# Mutating a minibinder against ribosomal protein bS16

The target is the bacterial small ribosomal subunit protein bS16.

Target sequence: MALRIRLQRHGSVHNPMYRVVVAESTASRDGKFVENLGLYNPRPRGKDVATQINLERADYWLGVGALPTDTVKSVLKKARASQAK

Starting binder: SKEENKKVIKELEKLLEKVFDTVDILQDNPEEARKQMEKLYNEYIDILKSVKNKKVKKKRKEIKKAYKEAGSKPADFLFYMIYDIYLVIDILQ

Predicted complex (target, then binder):
Amino acid sequence: MALRIRLQRHGSVHNPMYRVVVAESTASRDGKFVENLGLYNPRPRGKDVATQINLERADYWLGVGALPTDTVKSVLKKARASQAK
Amino acid sequence: SKEENKKVIKELEKLLEKVFDTVDILQDNPEEARKQMEKLYNEYIDILKSVKNKKVKKKRKEIKKAYKEAGSKPADFLFYMIYDIYLVIDILQ
Repeated sequence: MALRIRLQRHGSVHNPMYRVVVAESTASRDGKFVENLGLYNPRPRGKDVATQINLERADYWLGVGALPTDTVKSVLKKARASQAK
Repeated sequence: SKEENKKVIKELEKLLEKVFDTVDILQDNPEEARKQMEKLYNEYIDILKSVKNKKVKKKRKEIKKAYKEAGSKPADFLFYMIYDIYLVIDILQ
């Protein structure tokens, strides 16, 4: 049994949003997830809601062997840079 | 003109959907995502060439440089492209 950290798409082109979720590697894209780690907004900053990811929970799951996708690695790098301050 | 800009914005919104789809593909099939990324980059460049706007010409040069510098890092480039497309749409509105 392997856990992954992946992006789950929400919103539309006009209001894009991703959830960052921990899920089993065998789960379908629309299937169950173990934990919601937060939101990633790929649109340029404005008055919209900013990216909010629970980095402590992300670190926990990474520490127990959950495998992040390349998209999650990119998103977490940005979140660590902005939220660490 | 406003009408020409609206047409380009519609094309950019269609392109955005394809880029979002490619981010989804990247999570399960990186080789397919890399092929799609190259196609989408070329489509974006073609759309930008059709626009007579000083700020858009500058964005075209910047995205070309970013693509060359990205090498084989598809996640970073796809998110950069999403960001850049939204900026171009804002310029044209």

All structures here are models, and every effect on binding is a prediction that no experiment has tested.

## Variant 1: D21K and A75I

D21K with A75I scores far below the starting design, which remains the running best. Originally, binder Asp21 forms a salt bridge with target Arg9, and binder Ala75 fits against target Asp70 and Thr71. The variant cannot be placed reliably, so the reasons are inferred: lysine may repel Arg9, and isoleucine may crowd the alanine's site.

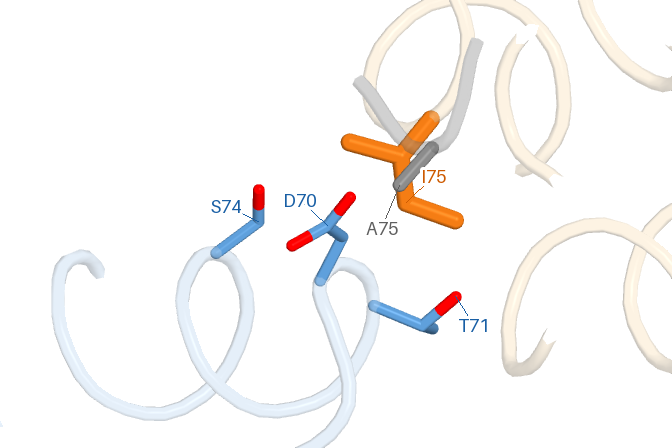
A75I near target Asp70, Thr71 and Ser74, with the old side chain gray, the new one orange and target residues blue. Each close-up shows one of several predicted models, with close polar atoms joined by dashes; only those that persist from model to model count as bonds in the text.

## Variant 2: E13Y and P30K

E13Y with P30K scores above the starting design. In binder helix 1, Glu13 only grazes target Val13 and His14, whereas the tyrosine rests against both. In helix 2, Lys30 gains a salt bridge to target Asp70, where proline has no lasting contact. Either gain could outweigh binder Val23 losing contact with target Tyr18. Both mutations carry forward into the new running best.

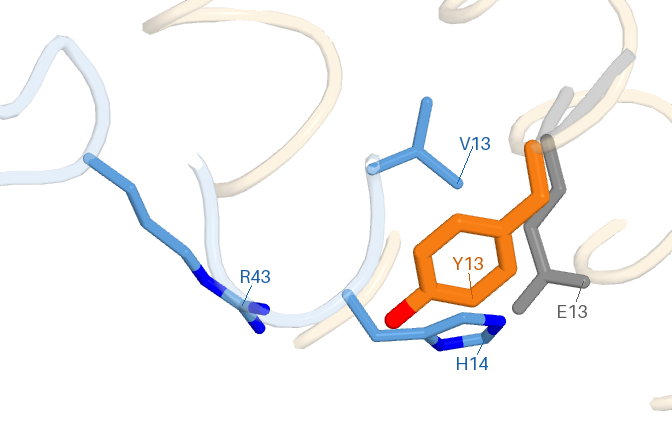
E13Y beside target Val13, His14 and Arg43.

## Variant 3: E17D and Q27I

Combining E17D and Q27I drops the design far below the running best. Binder Gln27 hydrogen-bonds to the target's Leu7 backbone, Thr69 and Thr71, which an isoleucine side chain cannot do. Binder position 17 trades contact with target Val13 for a salt bridge to Arg9, but the bridges from binder Asp24 to Arg9 and binder Lys30 to target Asp70 disappear. Losing this polar network is the likely cost.

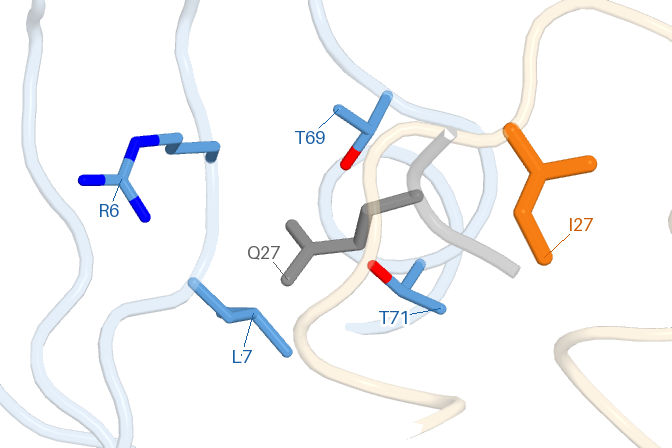
Q27I among target Arg6, Leu7, Thr69 and Thr71.

## Variant 4: L16F and K30R

The L16F and K30R variant scores far below the running best. Binder Arg30 preserves the bridge to target Asp70, which casts more suspicion on position 16. There, leucine touches target Val13, but phenylalanine meets target Pro16 instead. Binder Tyr13 also loses Val13, and binder Asp24 loses target Arg9, suggesting that the larger ring displaces helix 1.

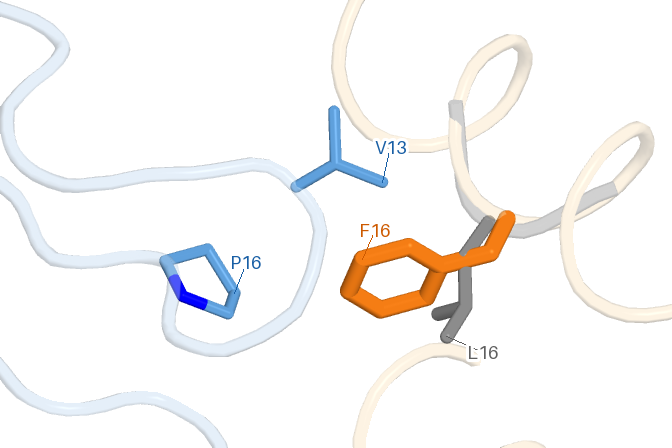
L16F next to target Val13 and Pro16.

## Variant 5: V23I and F79M

With V23I and F79M, the design lands far below the running best. Phe79, in binder helix 4, spans target Tyr40, Thr71, Ser74 and Val75, while methionine retains only Tyr40. Binder Ile23 settles against Thr71, but the salt bridge from binder Asp76 to target Lys77 goes. A flexible chain probably fills this site less well than a broad ring.

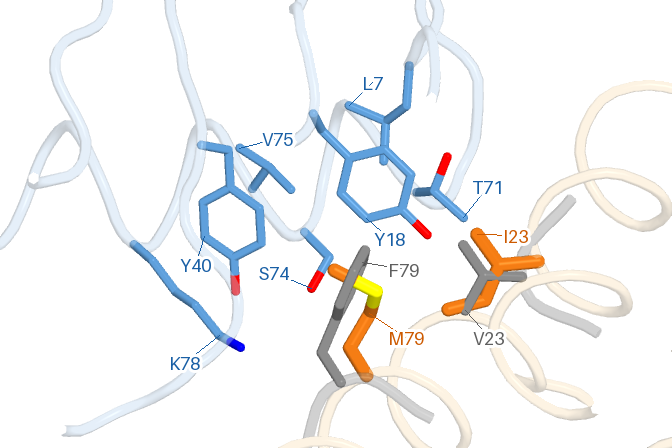
F79M and V23I with target residues including Tyr18, Tyr40, Thr71 and Val75.

## Variant 6: Y13F and L26K

Y13F plus L26K scores far below the running best, and no dependable bound arrangement emerges. Phenylalanine keeps the ring that binder Tyr13 lays against target Val13 and His14, dropping only the hydroxyl. Lysine puts a charge where binder Leu26 meets target Thr71. That looks like the harsher change, though the pair cannot be separated.

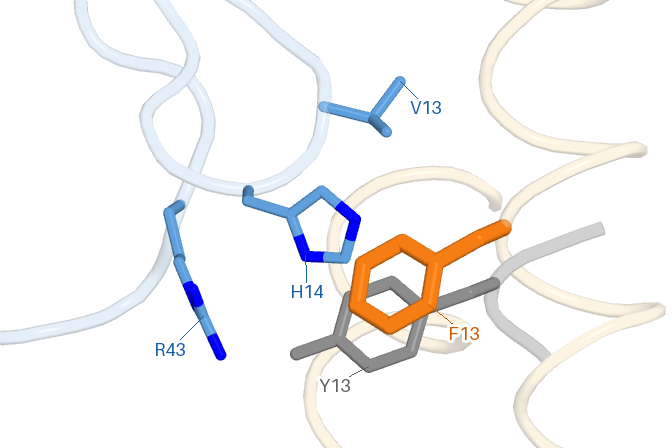
Y13F alongside target Val13, His14 and Arg43.

## Variant 7: F79R and L87F

Together, F79R and L87F score far below the running best. The modeled complex is too uncertain to read new contacts from. Binder Leu87 has no stable partner beforehand, whereas Phe79 sits among target Tyr40, Thr71, Ser74 and Val75. Burying arginine's charge there, near the target's lysines, is plausibly expensive.

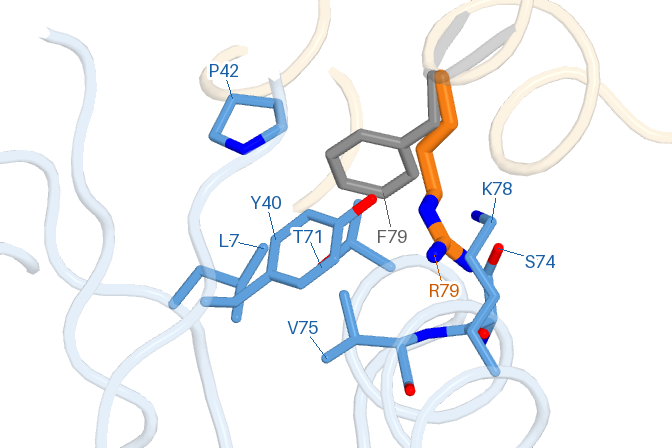
F79R overlaid on the earlier pose, near target Tyr40, Thr71, Val75 and Lys78.

## Variant 8: L16I and L87K

L16I paired with L87K falls far below the running best, without a trustworthy placement. Isoleucine branches closer to the backbone and may spoil the fit of binder Leu16 against target Val13. Binder Lys87 adds positive charge facing an arginine-rich target. Both explanations are tentative.

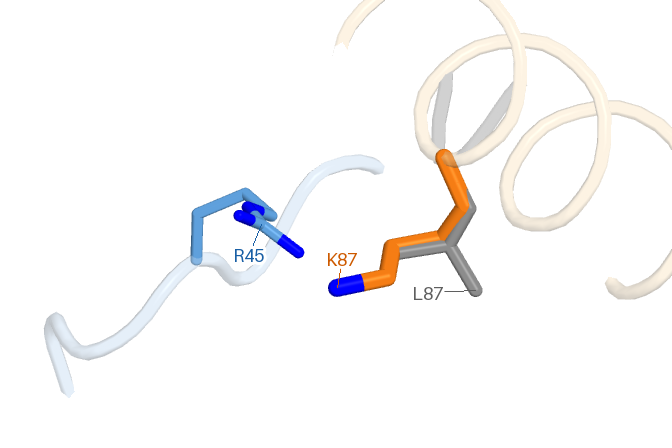
L87K superimposed on the earlier pose, with target Arg45.

## Variant 9: Y13D and E17R

Y13D and E17R put the design below the running best. Binder Asp13 only brushes target His14, giving up the tyrosine's packing against that residue and Val13. Binder position 17 touches target Val13 as either glutamate or arginine, so the missing ring is the more visible loss.

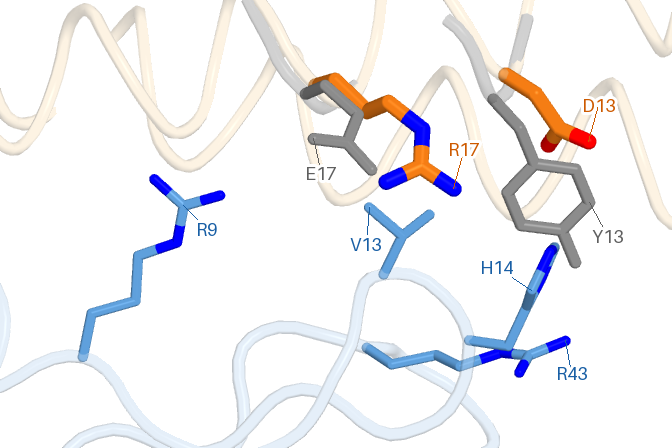
Y13D and E17R facing target Arg9, Val13, His14 and Arg43.

## Variant 10: E17R and D24P

When E17R comes with D24P, the variant scores far below the running best. Its binding mode is unresolved. Proline removes the carboxylate that pairs binder Asp24 with target Arg9, and it may also distort helix 1. The milder drop with E17R in variant 9 points toward the proline, without isolating it.

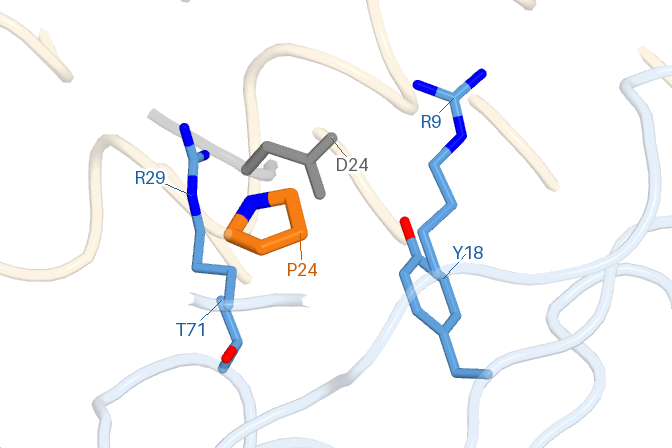
D24P laid onto the earlier pose, near target Arg9, Tyr18, Arg29 and Thr71.

## Variant 11: V23L and Q27Y

V23L with Q27Y scores below the running best. Binder position 23 stays at the margin of target Tyr18 and Thr71. Binder Tyr27 lies against target Arg4, Arg29 and Thr69 but makes none of glutamine's hydrogen bonds. The added surface apparently does not repay their loss.

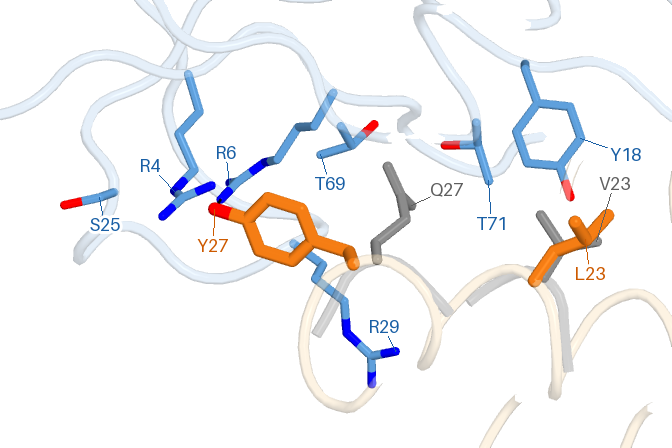
Q27Y and V23L with target residues including Arg4, Tyr18, Arg29 and Thr69.

## Variant 12: D24Y and L87M

The D24Y and L87M pair comes in far below the running best. Binder Tyr24 contacts target Gln8, Arg9 and Arg29 and hydrogen-bonds to the Arg9 backbone, while binder Met87 reaches target Pro44. However, the salt bridge from Asp24 to Arg9 is gone, suggesting that charge matters more here than extra contact.

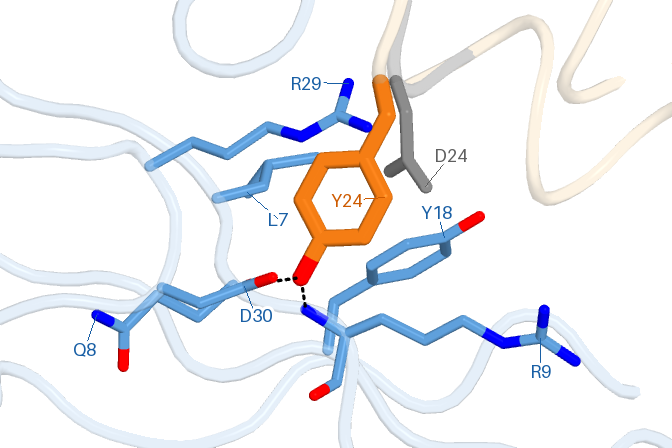
D24Y beside target Gln8, Arg9, Tyr18 and Arg29.

## Variant 13: D21Y and D28N

Introducing D21Y and D28N leaves the design below the running best. Binder position 21 loses its salt bridge to target Arg9 and finds no replacement, while position 28 has no persistent contact before or after. Binder Gln27 also loses its hydrogen bond to target Thr69. Removing two acids may weaken the predicted attraction to this basic surface.

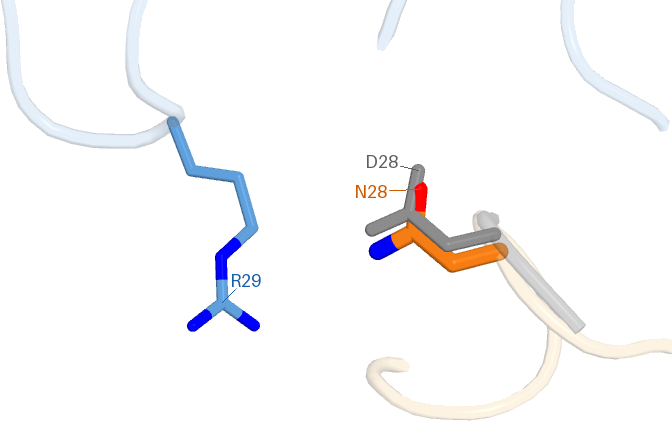
D28N near target Arg29.

## Variant 14: I82M and Y83E

I82M with Y83E scores above the running best. Binder Met82 keeps isoleucine's contact with target Pro42 and adds Tyr18. Binder Glu83 exchanges tyrosine's contact with target Pro44 for a hydrogen bond to Tyr40, packing against Pro42 and a salt bridge to Lys78. Longer reach and complementary charge could each contribute.

Elsewhere, binder Tyr13 gains a hydrogen bond to target Arg43, and binder Phe79 reaches target Tyr18, although binder Phe20 loses Pro42 and binder Gln27 loses its bond to target Thr69. Both mutations join the running best.

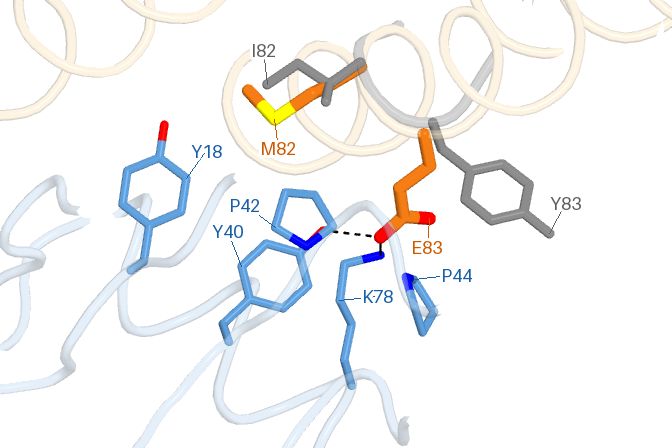
Y83E and I82M among target Tyr18, Tyr40, Pro42, Pro44 and Lys78.

## Variant 15: F79T and E83D

F79T and E83D send the design far below the new running best, with no convincing docked structure. Threonine is probably too small to replace binder Phe79, which now touches target Leu7, Tyr18, Tyr40, Thr71, Ser74, Val75 and Lys78. Binder Asp83 keeps the charge but may be too short to reach Tyr40 and Lys78.

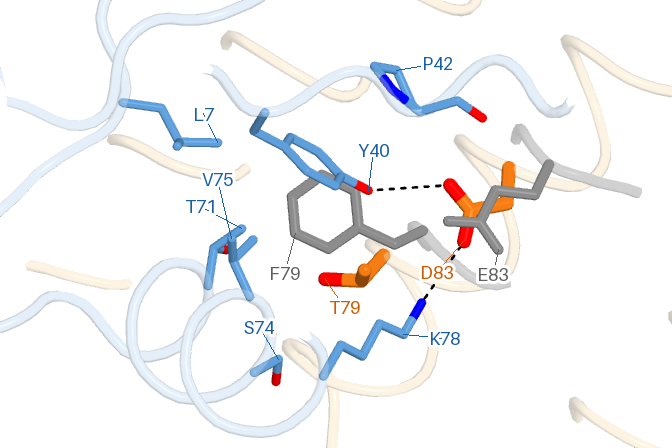
F79T and E83D with target residues including Leu7, Tyr40, Val75 and Lys78.

## Variant 16: E17D and Y86F

The variant carrying E17D and Y86F scores far below the running best, and its position on the target is uncertain. Binder Tyr86 hydrogen-bonds to the backbone of target Val13, presumably through the hydroxyl that phenylalanine lacks. Shortening binder Glu17 may cost another Val13 contact. E17D also appears in variant 3, so the hydroxyl cannot take sole blame.

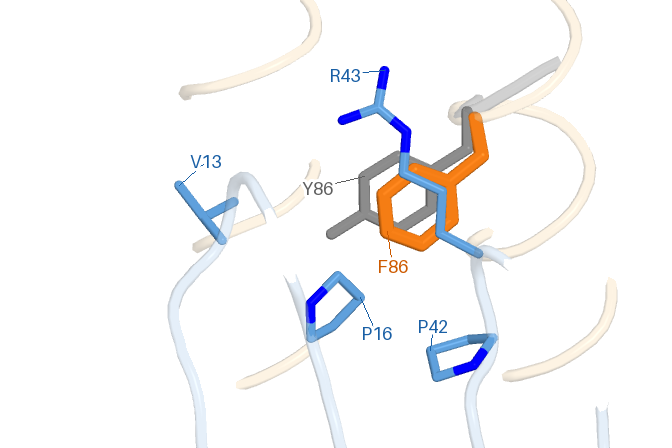
Y86F overlaid on the earlier pose, beside target Val13, Pro16, Pro42 and Arg43.

## Variant 17: D24L and Q27K

D24L plus Q27K ends up far below the running best and yields no reliable complex. Leucine cannot keep the bridge from binder Asp24 to target Arg9. Lysine is unlikely to reproduce binder Gln27's hydrogen bonds to target Leu7 and Thr71, and it brings positive charge toward several target arginines.

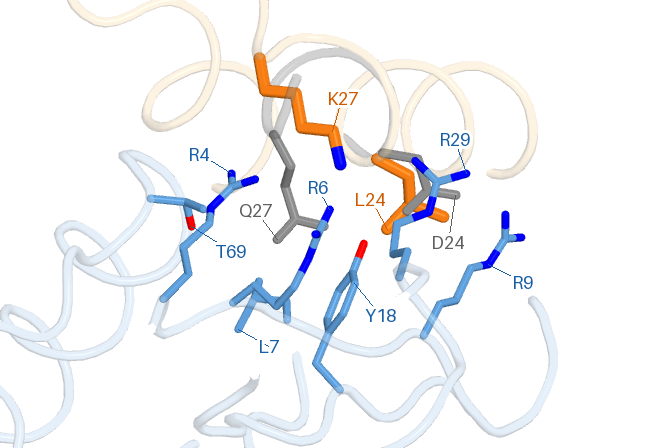
Q27K and D24L placed on the earlier pose, near target Arg6, Leu7, Arg9 and Arg29.

## Variant 18: D24T and A75L

With D24T and A75L, the variant scores far below the running best. Its contacts cannot be assigned with confidence. Threonine is polar but lacks the charge that binder Asp24 offers target Arg9. Leucine may be too bulky where binder Ala75 meets target Asp70 and Thr71, as suspected for isoleucine earlier.

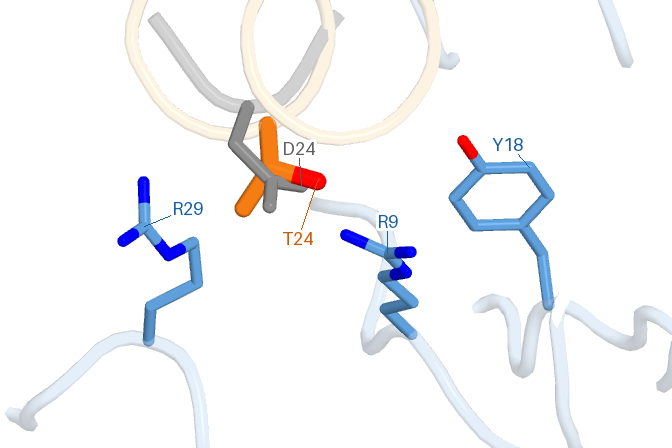
D24T superimposed on the earlier pose, with target Arg9, Tyr18 and Arg29.

## Variant 19: L16W and D24Y

L16W combined with D24Y scores far below the running best. Binder position 16 moves from target Val13 to Pro16 and Pro42, and binder Tyr13 loses target Val13, His14 and Arg43, echoing L16F. Binder Tyr24 lies against target Leu7, Tyr18 and Arg29 but forfeits the Arg9 salt bridge. Bulk and lost charge may both contribute.

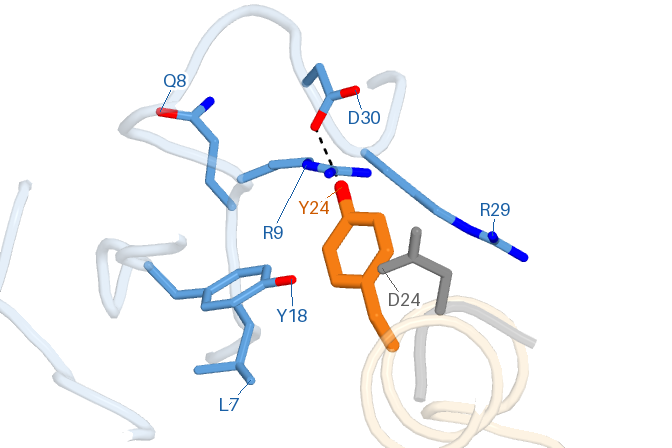
D24Y among target Leu7, Arg9, Tyr18 and Arg29.

## The resulting design

The overall best is variant 14, which carries E13Y, P30K, I82M and Y83E. It scores above the starting design, and its interface is modeled with confidence.

Final binder: SKEENKKVIKELYKLLEKVFDTVDILQDNKEEARKQMEKLYNEYIDILKSVKNKKVKKKRKEIKKAYKEAGSKPADFLFYMMEDIYLVIDILQ

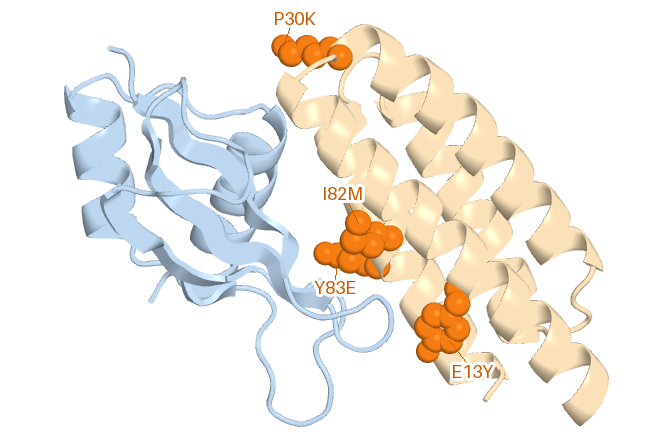
The whole final complex, with the target pale blue, the binder pale orange and side chains that differ from the start as orange spheres.

## What this target wants from a binder

The predictions favor hydrophobic contacts from helices 1 and 4, bordered by acids that meet the target's basic residues. Because the mutations come in pairs, preferences at single positions remain inferences.

On binder helix 1, the models favor Tyr13 and a moderately sized Leu16 against target Val13, which the unmutated binder Phe20 also covers. Binder Asp21 and Asp24 supply negative charge for target Arg9. Binder Leu26 rests on target Thr71, while the amide of Gln27 suits hydrogen bonding to that threonine and the target's Leu7 backbone. Positive charge fits at binder position 30, opposite target Asp70.

On binder helix 4, they favor a small Ala75, a broad aromatic Phe79 and a flexible, hydrophobic Met82, with Tyr86 bonding to the target's Val13 backbone. Binder Asp76, Glu83 and Asp90 pair with target Lys77, Lys78 and Arg43, respectively.

The predictions argue against removing the acids at binder positions 21 and 24, replacing Gln27 or Phe79, enlarging positions 16 or 75, and putting proline within helix 1. Extra packing in these variants generally does not make up for a lost salt bridge or hydrogen-bond network.